Engineer: The target is a bacterial DUF1214 domain-containing protein, and the binder is a 75-residue minibinder.

The target sequence is: MPDWDPVSQGKVRDALNALAPLRGDDKGAMFGTRAEVDPVAHLIGTAIGWGGNPDYAAVYKSFYPKDNDGKTVHKLTVKDVPVDGFWSVSVYNAKGFFEKNDLNAYSLNNLTARPNSDGSFTVQFGGCREGTPNCLPIVEGWNYTVRLYRPRKEILDGGWKLPEAQRGN

The starting binder is: GFLYRTVIVEVDGDEYEVSAVYDPDTEIVYLLGLFLIDDNGDKQVTKDSNVGQLSEELLDKLVDASRAAIKEELS

A model of the two together, with the target as the first chain:
Amino acid sequence: MPDWDPVSQGKVRDALNALAPLRGDDKGAMFGTRAEVDPVAHLIGTAIGWGGNPDYAAVYKSFYPKDNDGKTVHKLTVKDVPVDGFWSVSVYNAKGFFEKNDLNAYSLNNLTARPNSDGSFTVQFGGCREGTPNCLPIVEGWNYTVRLYRPRKEILDGGWKLPEAQRGN
Amino acid sequence: GFLYRTVIVEVDGDEYEVSAVYDPDTEIVYLLGLFLIDDNGDKQVTKDSNVGQLSEELLDKLVDASRAAIKEELS
Repeated sequence: MPDWDPVSQGKVRDALNALAPLRGDDKGAMFGTRAEVDPVAHLIGTAIGWGGNPDYAAVYKSFYPKDNDGKTVHKLTVKDVPVDGFWSVSVYNAKGFFEKNDLNAYSLNNLTARPNSDGSFTVQFGGCREGTPNCLPIVEGWNYTVRLYRPRKEILDGGWKLPEAQRGN
Repeated sequence: GFLYRTVIVEVDGDEYEVSAVYDPDTEIVYLLGLFLIDDNGDKQVTKDSNVGQLSEELLDKLVDASRAAIKEELS
């Protein structure tokens, strides 16, 4: 590593911390798993890409709805998600695994999901009846993870916030 | 643009259904879902179905096999 003064090191560290706000909520990213970013590759990629992102970069955030009893329907609506790639949503049981269901519906993404007329997407968690668009079955203790592939800077610096699923009827 | 595909691949003697997104401009494969196909042809939901918990070796093999299968389908 090149030697540099403490002030320059502090500026780099502060910039890297500002670019990783979504990582803090994800145990995988906090533990430096390879799936999206490891600690060294993230540091190098972020410093090099203060004007861009690596092509394979992704960030993800897991959510644990307060009313995750498996019976209360939730909905998530997203619009203009600032990615150069795509996004996906996956539902897990309380242990963090897919729970087998009769719909074989475990995840969806903006490439296959049905958009609303205004270009937004609404994902429904639970209450999946015939014809319900973008619906993922849920169980008691469920949680979901949103993955954002090739995220733009405003995701990384917190200028754009991922909405949370809300109780719906 | 980005292409969503479901392919069947074999890695280390096991058969998998892989859900992936493929970028033909970069040839990058993004694994979204993984199901082991048992001897009866049934999809099994295992902890490996959460692709974020795969070993690096298995992930790399699945990515390589999926890329090959997707490229063949597109050819």

Where does it sit?

Analyst: Its strands and loops lie across a site that includes the target's D55, F86, L111 and R150, along with the aromatic F97, F98 and Y106. Every structure and binding outcome here is computed rather than measured.

Engineer: The first design makes binder edits Y30E and V45Y. Y30, on strand 3, rests against target F86 and Y149 and hydrogen-bonds to R150 and the D55 backbone. Loop residue V45 meets target F98 and Y106. Where does this land relative to the baseline, our best design so far?

Analyst: Far below it in the predictions, with no reliable placement on the target. Glutamate probably cannot replace the ring's packing, though the bulkier residue at 45 may also contribute.

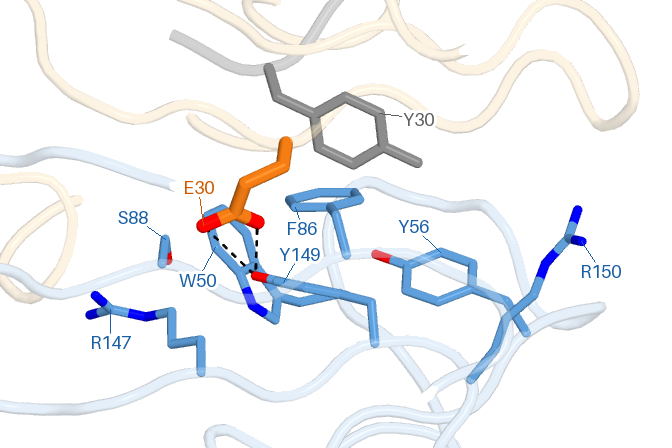
Y30E is shown with the old side chain gray, the new one orange, and target residues including F86, Y149 and R150 blue. Here and below, any dashes link polar atoms that lie close in one sampled model; the text goes by what most predictions agree on, which may be fewer bonds.

Engineer: T46D and Q53Y both alter loops. T46 has no stable contact, while Q53 grazes target G96 and F97. Is the pair favourable for binding?

Analyst: Yes, it is predicted to be favourable and becomes the baseline. The binder shifts, and its Y53 lies against target F97, while its D46 finds no steady partner. Aromatic packing is a plausible reason, but neither edit is tested alone.

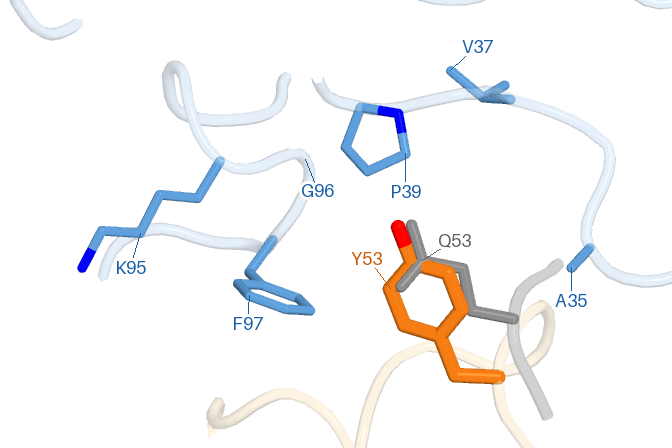
Q53Y is shown with target K95, G96 and F97.

Engineer: L32, on strand 3, contacts target F86 and Y149, and L59, in the helix, has no regular contact. Do L32H and L59F leave binding intact?

Analyst: No, they impair predicted binding. Histidine only brushes target F86, S88, S107 and N109, and phenylalanine skims target K27. The binder moves, and its Y4 leaves target L111. A polar ring may suit this aromatic surface less well than leucine.

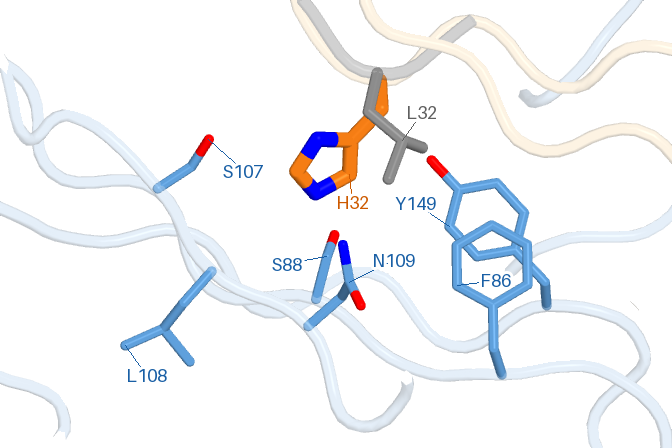
L32H is shown with target F86, S88, S107 and N109.

Engineer: On strand 3, I28 lies against target D55 and Y56, and F35 against target F98 and Y106. Is a design with I28R and F35W predicted to bind more strongly?

Analyst: No, it is expected to bind more weakly. Arginine keeps the same neighbours without forming a salt bridge to target D55, and tryptophan retains target Y106 but loses F98. An unpaired charge or the lost packing could be responsible.

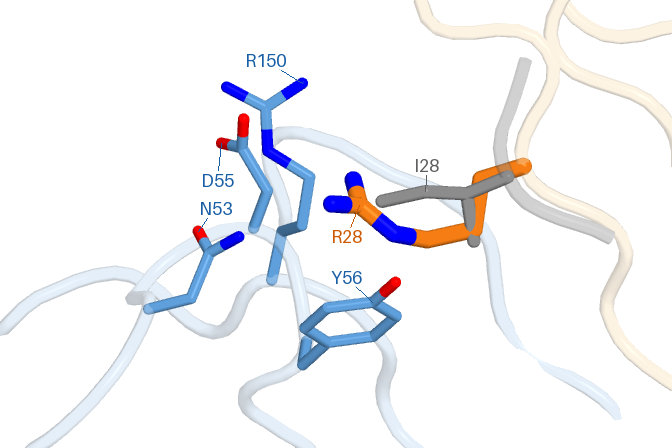
I28R is shown with target D55, Y56 and R150.

Engineer: Y30R replaces the tyrosine that engages target D55, F86, Y149 and R150, and F35L removes the ring beside target F98 and Y106. Would swapping the baseline for this design improve our binder?

Analyst: No, it is a large predicted setback, and no dependable pose emerges. Losing both rings probably costs packing, and the new arginine might be repelled by target R150.

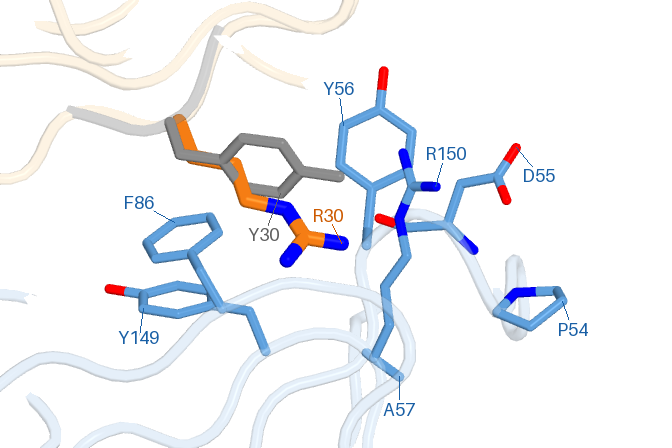
Y30R is laid onto the earlier design's pose, with target D55, F86, Y149 and R150.

Engineer: L32Y enlarges the leucine against target F86 and Y149, while G52N replaces a loop glycine that just reaches target R34. Where does this design stand against the baseline?

Analyst: Below it, as modelled. Tyrosine contacts target F86, S88 and S107 and hydrogen-bonds to N109. Asparagine meets target Y60 and hydrogen-bonds to R147. The binder shifts, gaining other hydrogen bonds but losing packing on target D55, L111 and R150. Those losses may outweigh the gains.

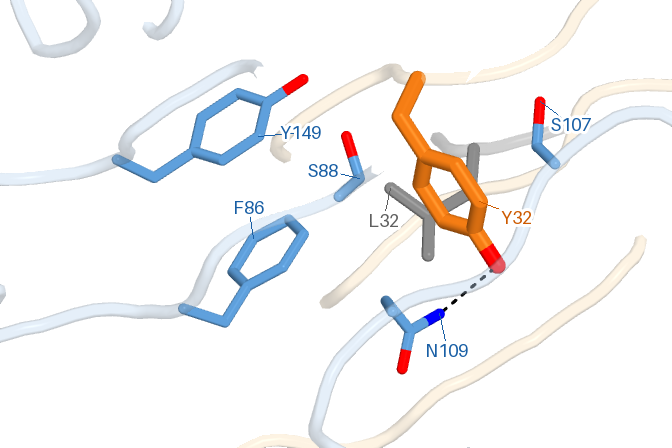
L32Y is shown with target F86, S88, S107 and N109.

Engineer: Now L32Y comes with F2N. Binder F2 sits in a loop against target G85, F86, L111 and R150. Is that a favourable combination?

Analyst: No, the prediction is strongly unfavourable, with no trustworthy bound arrangement. Small, polar asparagine probably cannot cover the surface that phenylalanine does, although the tyrosine may share the blame.

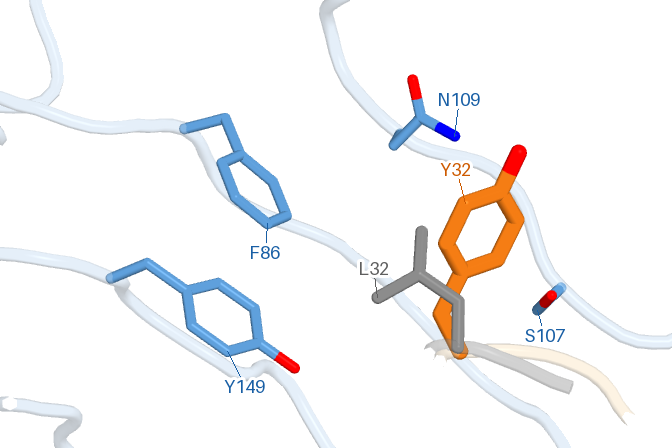
L32Y is laid onto the earlier design's pose, with target F86, S107, N109 and Y149.

Engineer: F2Y keeps that ring and adds a hydroxyl. It comes with V45I, where the valine currently touches target K100 and Y106. Does binding stay intact?

Analyst: No, computed binding suffers. Tyrosine keeps target G85 and L111 and hydrogen-bonds to R150, while isoleucine meets target F98, E99 and K100. The pose changes, and binder D23 and Y30 lose their bonds to target R150. The hydroxyl may compete for that arginine, though its effect is not isolated.

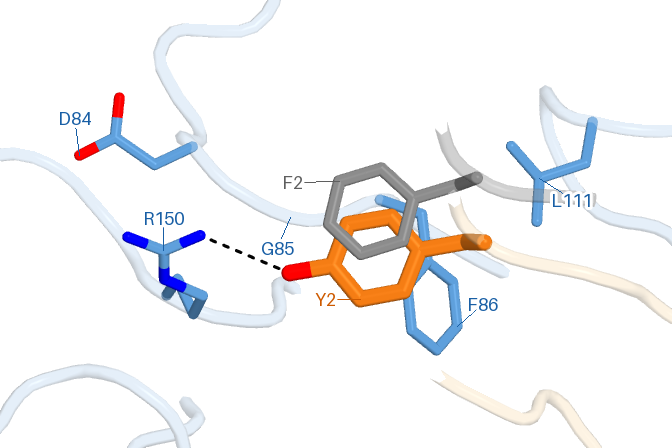
F2Y is shown with target G85, F86, L111 and R150.

Engineer: In the binder's loops, T26 lightly touches target D55 and R150, and N50 hydrogen-bonds to the target's G96 backbone. Are T26Y and N50I predicted to strengthen binding?

Analyst: No, predicted binding is far weaker, and the binder's position is uncertain. Isoleucine's side chain cannot make that hydrogen bond, and tyrosine might crowd target R150. Either could matter.

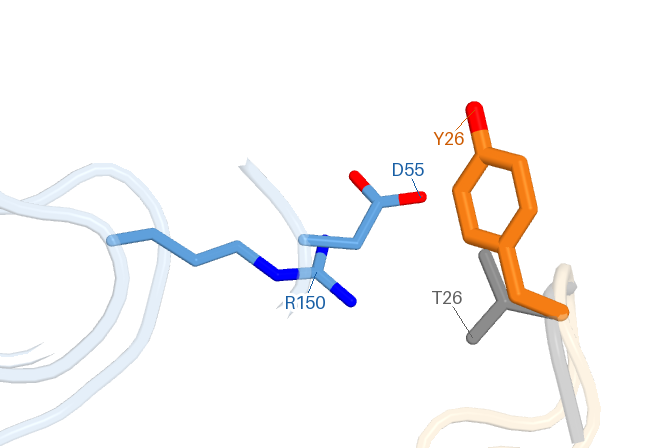
T26Y is laid onto the earlier design's pose, with target D55 and R150.

Engineer: G52D alone puts an acid in place of the glycine near target R34. Would adopting it improve the binder?

Analyst: Yes, it is a predicted improvement and joins the baseline. Aspartate rests on target Y60 and forms a salt bridge with R147. That charge pair seems to outweigh some packing lost at target L111 and F97. The earlier asparagine reaches the same partners, but it is uncharged and comes with L32Y.

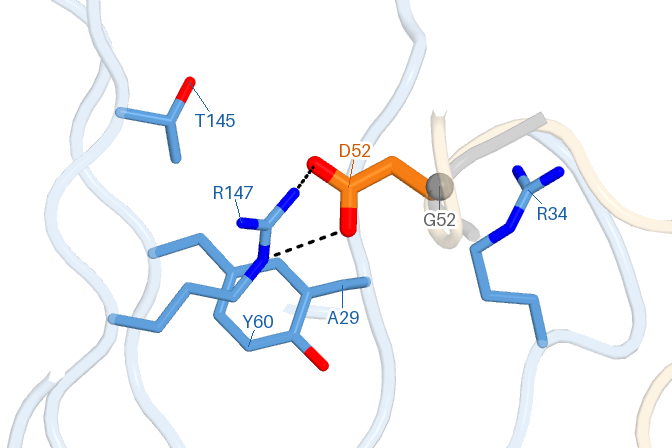
G52D is shown with target R34, Y60 and R147, with the old binder laid onto the new pose.

Engineer: D23, on strand 2, forms a salt bridge with target R150, and loop residue L54 has no lasting contact. Where do D23E and L54M land against the new baseline?

Analyst: Far below it in the predictions. Glutamate keeps the bridge and methionine finds no partner, but the binder shifts. Its F2 leaves target R150, and its S49 loses a hydrogen bond to the target's F98 backbone. The longer acid may distort the fit, or methionine may act indirectly.

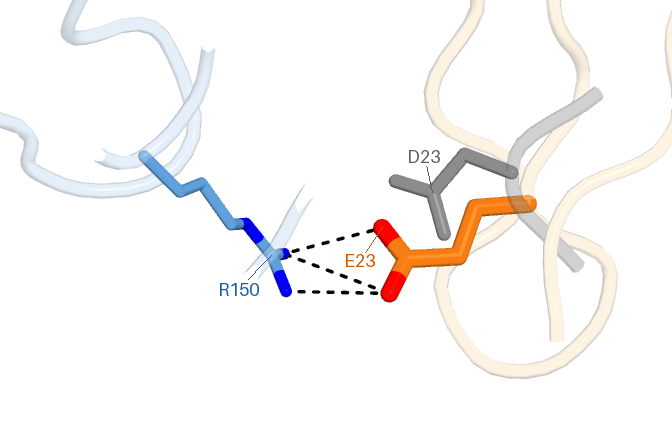
D23E is shown with target R150.

Engineer: Binder D46 brushes target F97 and F98, while binder D60, in the helix, has no steady partner. Are D46P and D60E favourable?

Analyst: No, they are computed to be unfavourable. Neither new residue holds a target contact, so the contacts explain little. Proline might restrict the loop's shape.

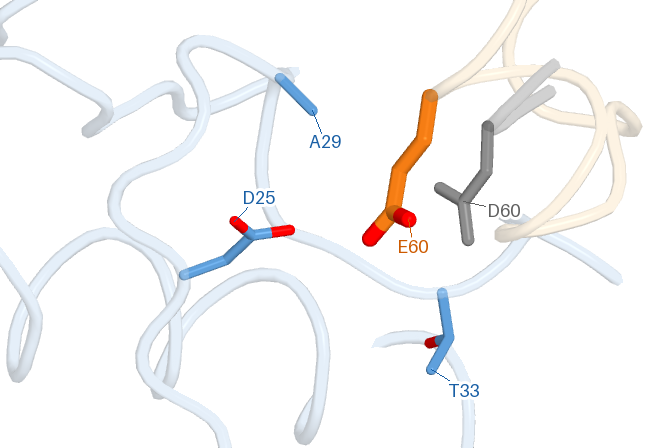
D60E is shown with target D25, A29 and T33.

Engineer: G33, on strand 3, makes no consistent contact. Does G33E leave binding intact?

Analyst: Yes, and it improves predicted binding, so it is carried forward. Glutamate lies against target F98 and S107 and hydrogen-bonds to both the backbone and side chain of S107. Binder N50 also gains contact with target F97. The new side chain probably fills unused space where its carboxylate finds partners.

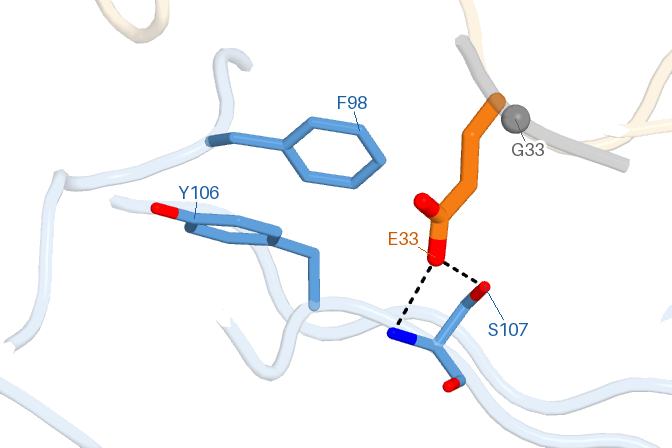
G33E is shown with target F98, Y106 and S107.

Engineer: D23I replaces the aspartate paired with target R150 with a hydrophobic residue. Is this design predicted to bind more strongly?

Analyst: No, it is expected to bind far more weakly. Isoleucine makes no stable contact, and binder F2 and Y30 also lose their hold on target R150. This single edit suggests that the salt bridge positions the arginine for both aromatic residues.

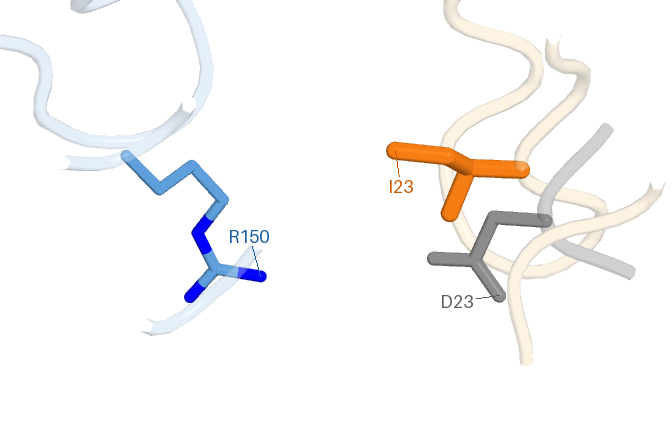
D23I is shown with target R150.

Engineer: Binder F35 contacts target F98 and Y106, and binder V45 now touches those plus target E99 and K100. Would switching to F35W with V45Q improve on the baseline?

Analyst: Yes, it is a modelled improvement, and both edits stay. Tryptophan spans target F98, K100 and Y106. Glutamine hydrogen-bonds to target E99 and the backbones of F98 and K100. As the binder shifts, its K43 backbone bonds to target K100 and its D46 to target N93. Pairing with this loop's polar groups probably helps. F35W also appears in a losing design, so its own contribution is unclear.

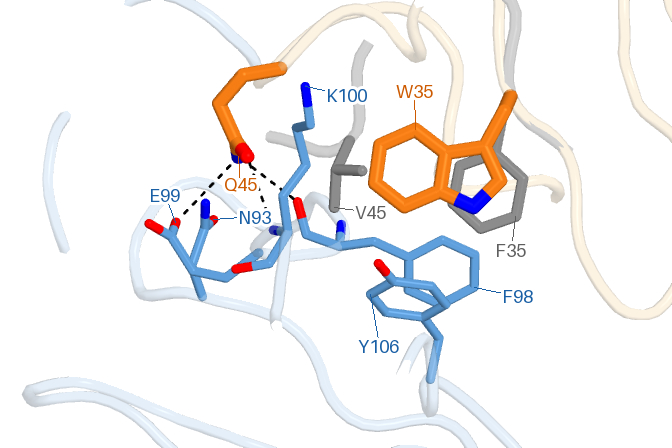
V45Q and F35W are shown with target F98, E99, K100 and Y106, with the old binder laid onto the new pose.

Engineer: L54Q makes a loop leucine polar, at a position with no steady target contact. Where does it land relative to the baseline?

Analyst: Below it, by prediction. Glutamine finds no partner either, while binder L32 loses target N109 and binder D46 loses its bonds to target N93 and K95. The leucine may support the binder's own shape, which would also fit the loss in the design containing L54M.

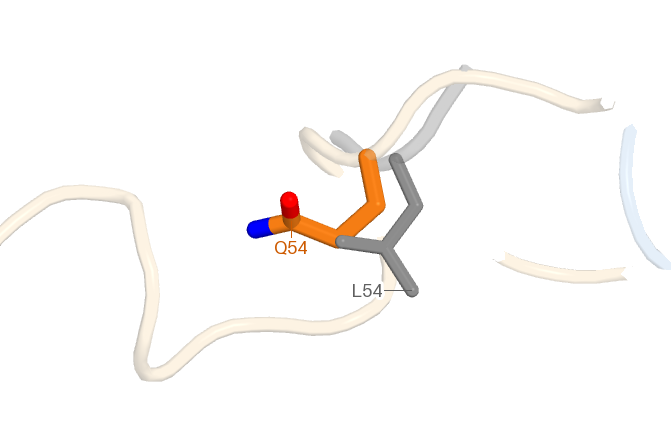
L54Q is shown with the old binder laid onto the new pose and no target residue close enough to draw.

Engineer: Which design is best overall?

Analyst: The one carrying G33E, F35W, V45Q, T46D, G52D and Q53Y. It is predicted to bind far better than the start, and its interface is modelled with confidence.

Its sequence is: GFLYRTVIVEVDGDEYEVSAVYDPDTEIVYLLELWLIDDNGDKQQDKDSNVDYLSEELLDKLVDASRAAIKEELS

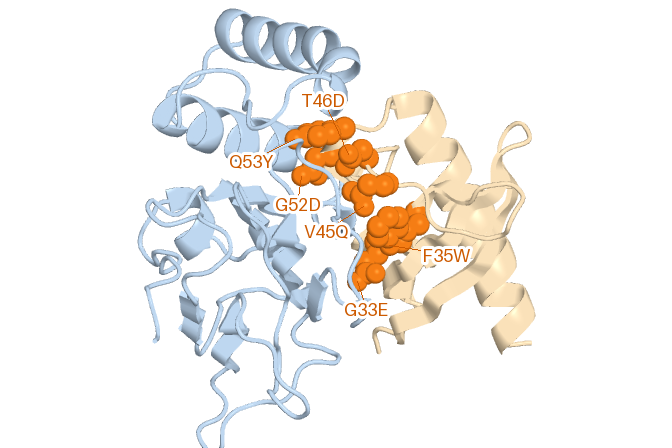
The final complex is shown with the target pale blue, the binder pale orange, and side chains that differ from the start as orange spheres.

Engineer: What does this target want from a binder?

Analyst: The predictions favour a short acid at binder position 23 to pair with target R150, supported by phenylalanine at 2 and tyrosine at 30. Those rings join binder V21 and L32 in covering target F86. Acids also help where they find partners, with glutamate at 33 for target S107 and aspartate at 52 for target R147, each backed by a single edit.

Along the target loop from N93 to K100, the favoured binder residues are tryptophan at 35 and tyrosine at 53 for packing, with glutamine at 45, aspartate at 46 and asparagine at 50 for hydrogen bonds. That evidence comes from paired edits, so individual credit is less certain.

The predictions argue against removing the charge at 23 or making 54 polar. More tentatively, they discourage lengthening the acid at 23, putting a charge at 30, or placing polar groups at 2 and 32. Above all, they favour adding contacts while preserving the arrangement around target R150.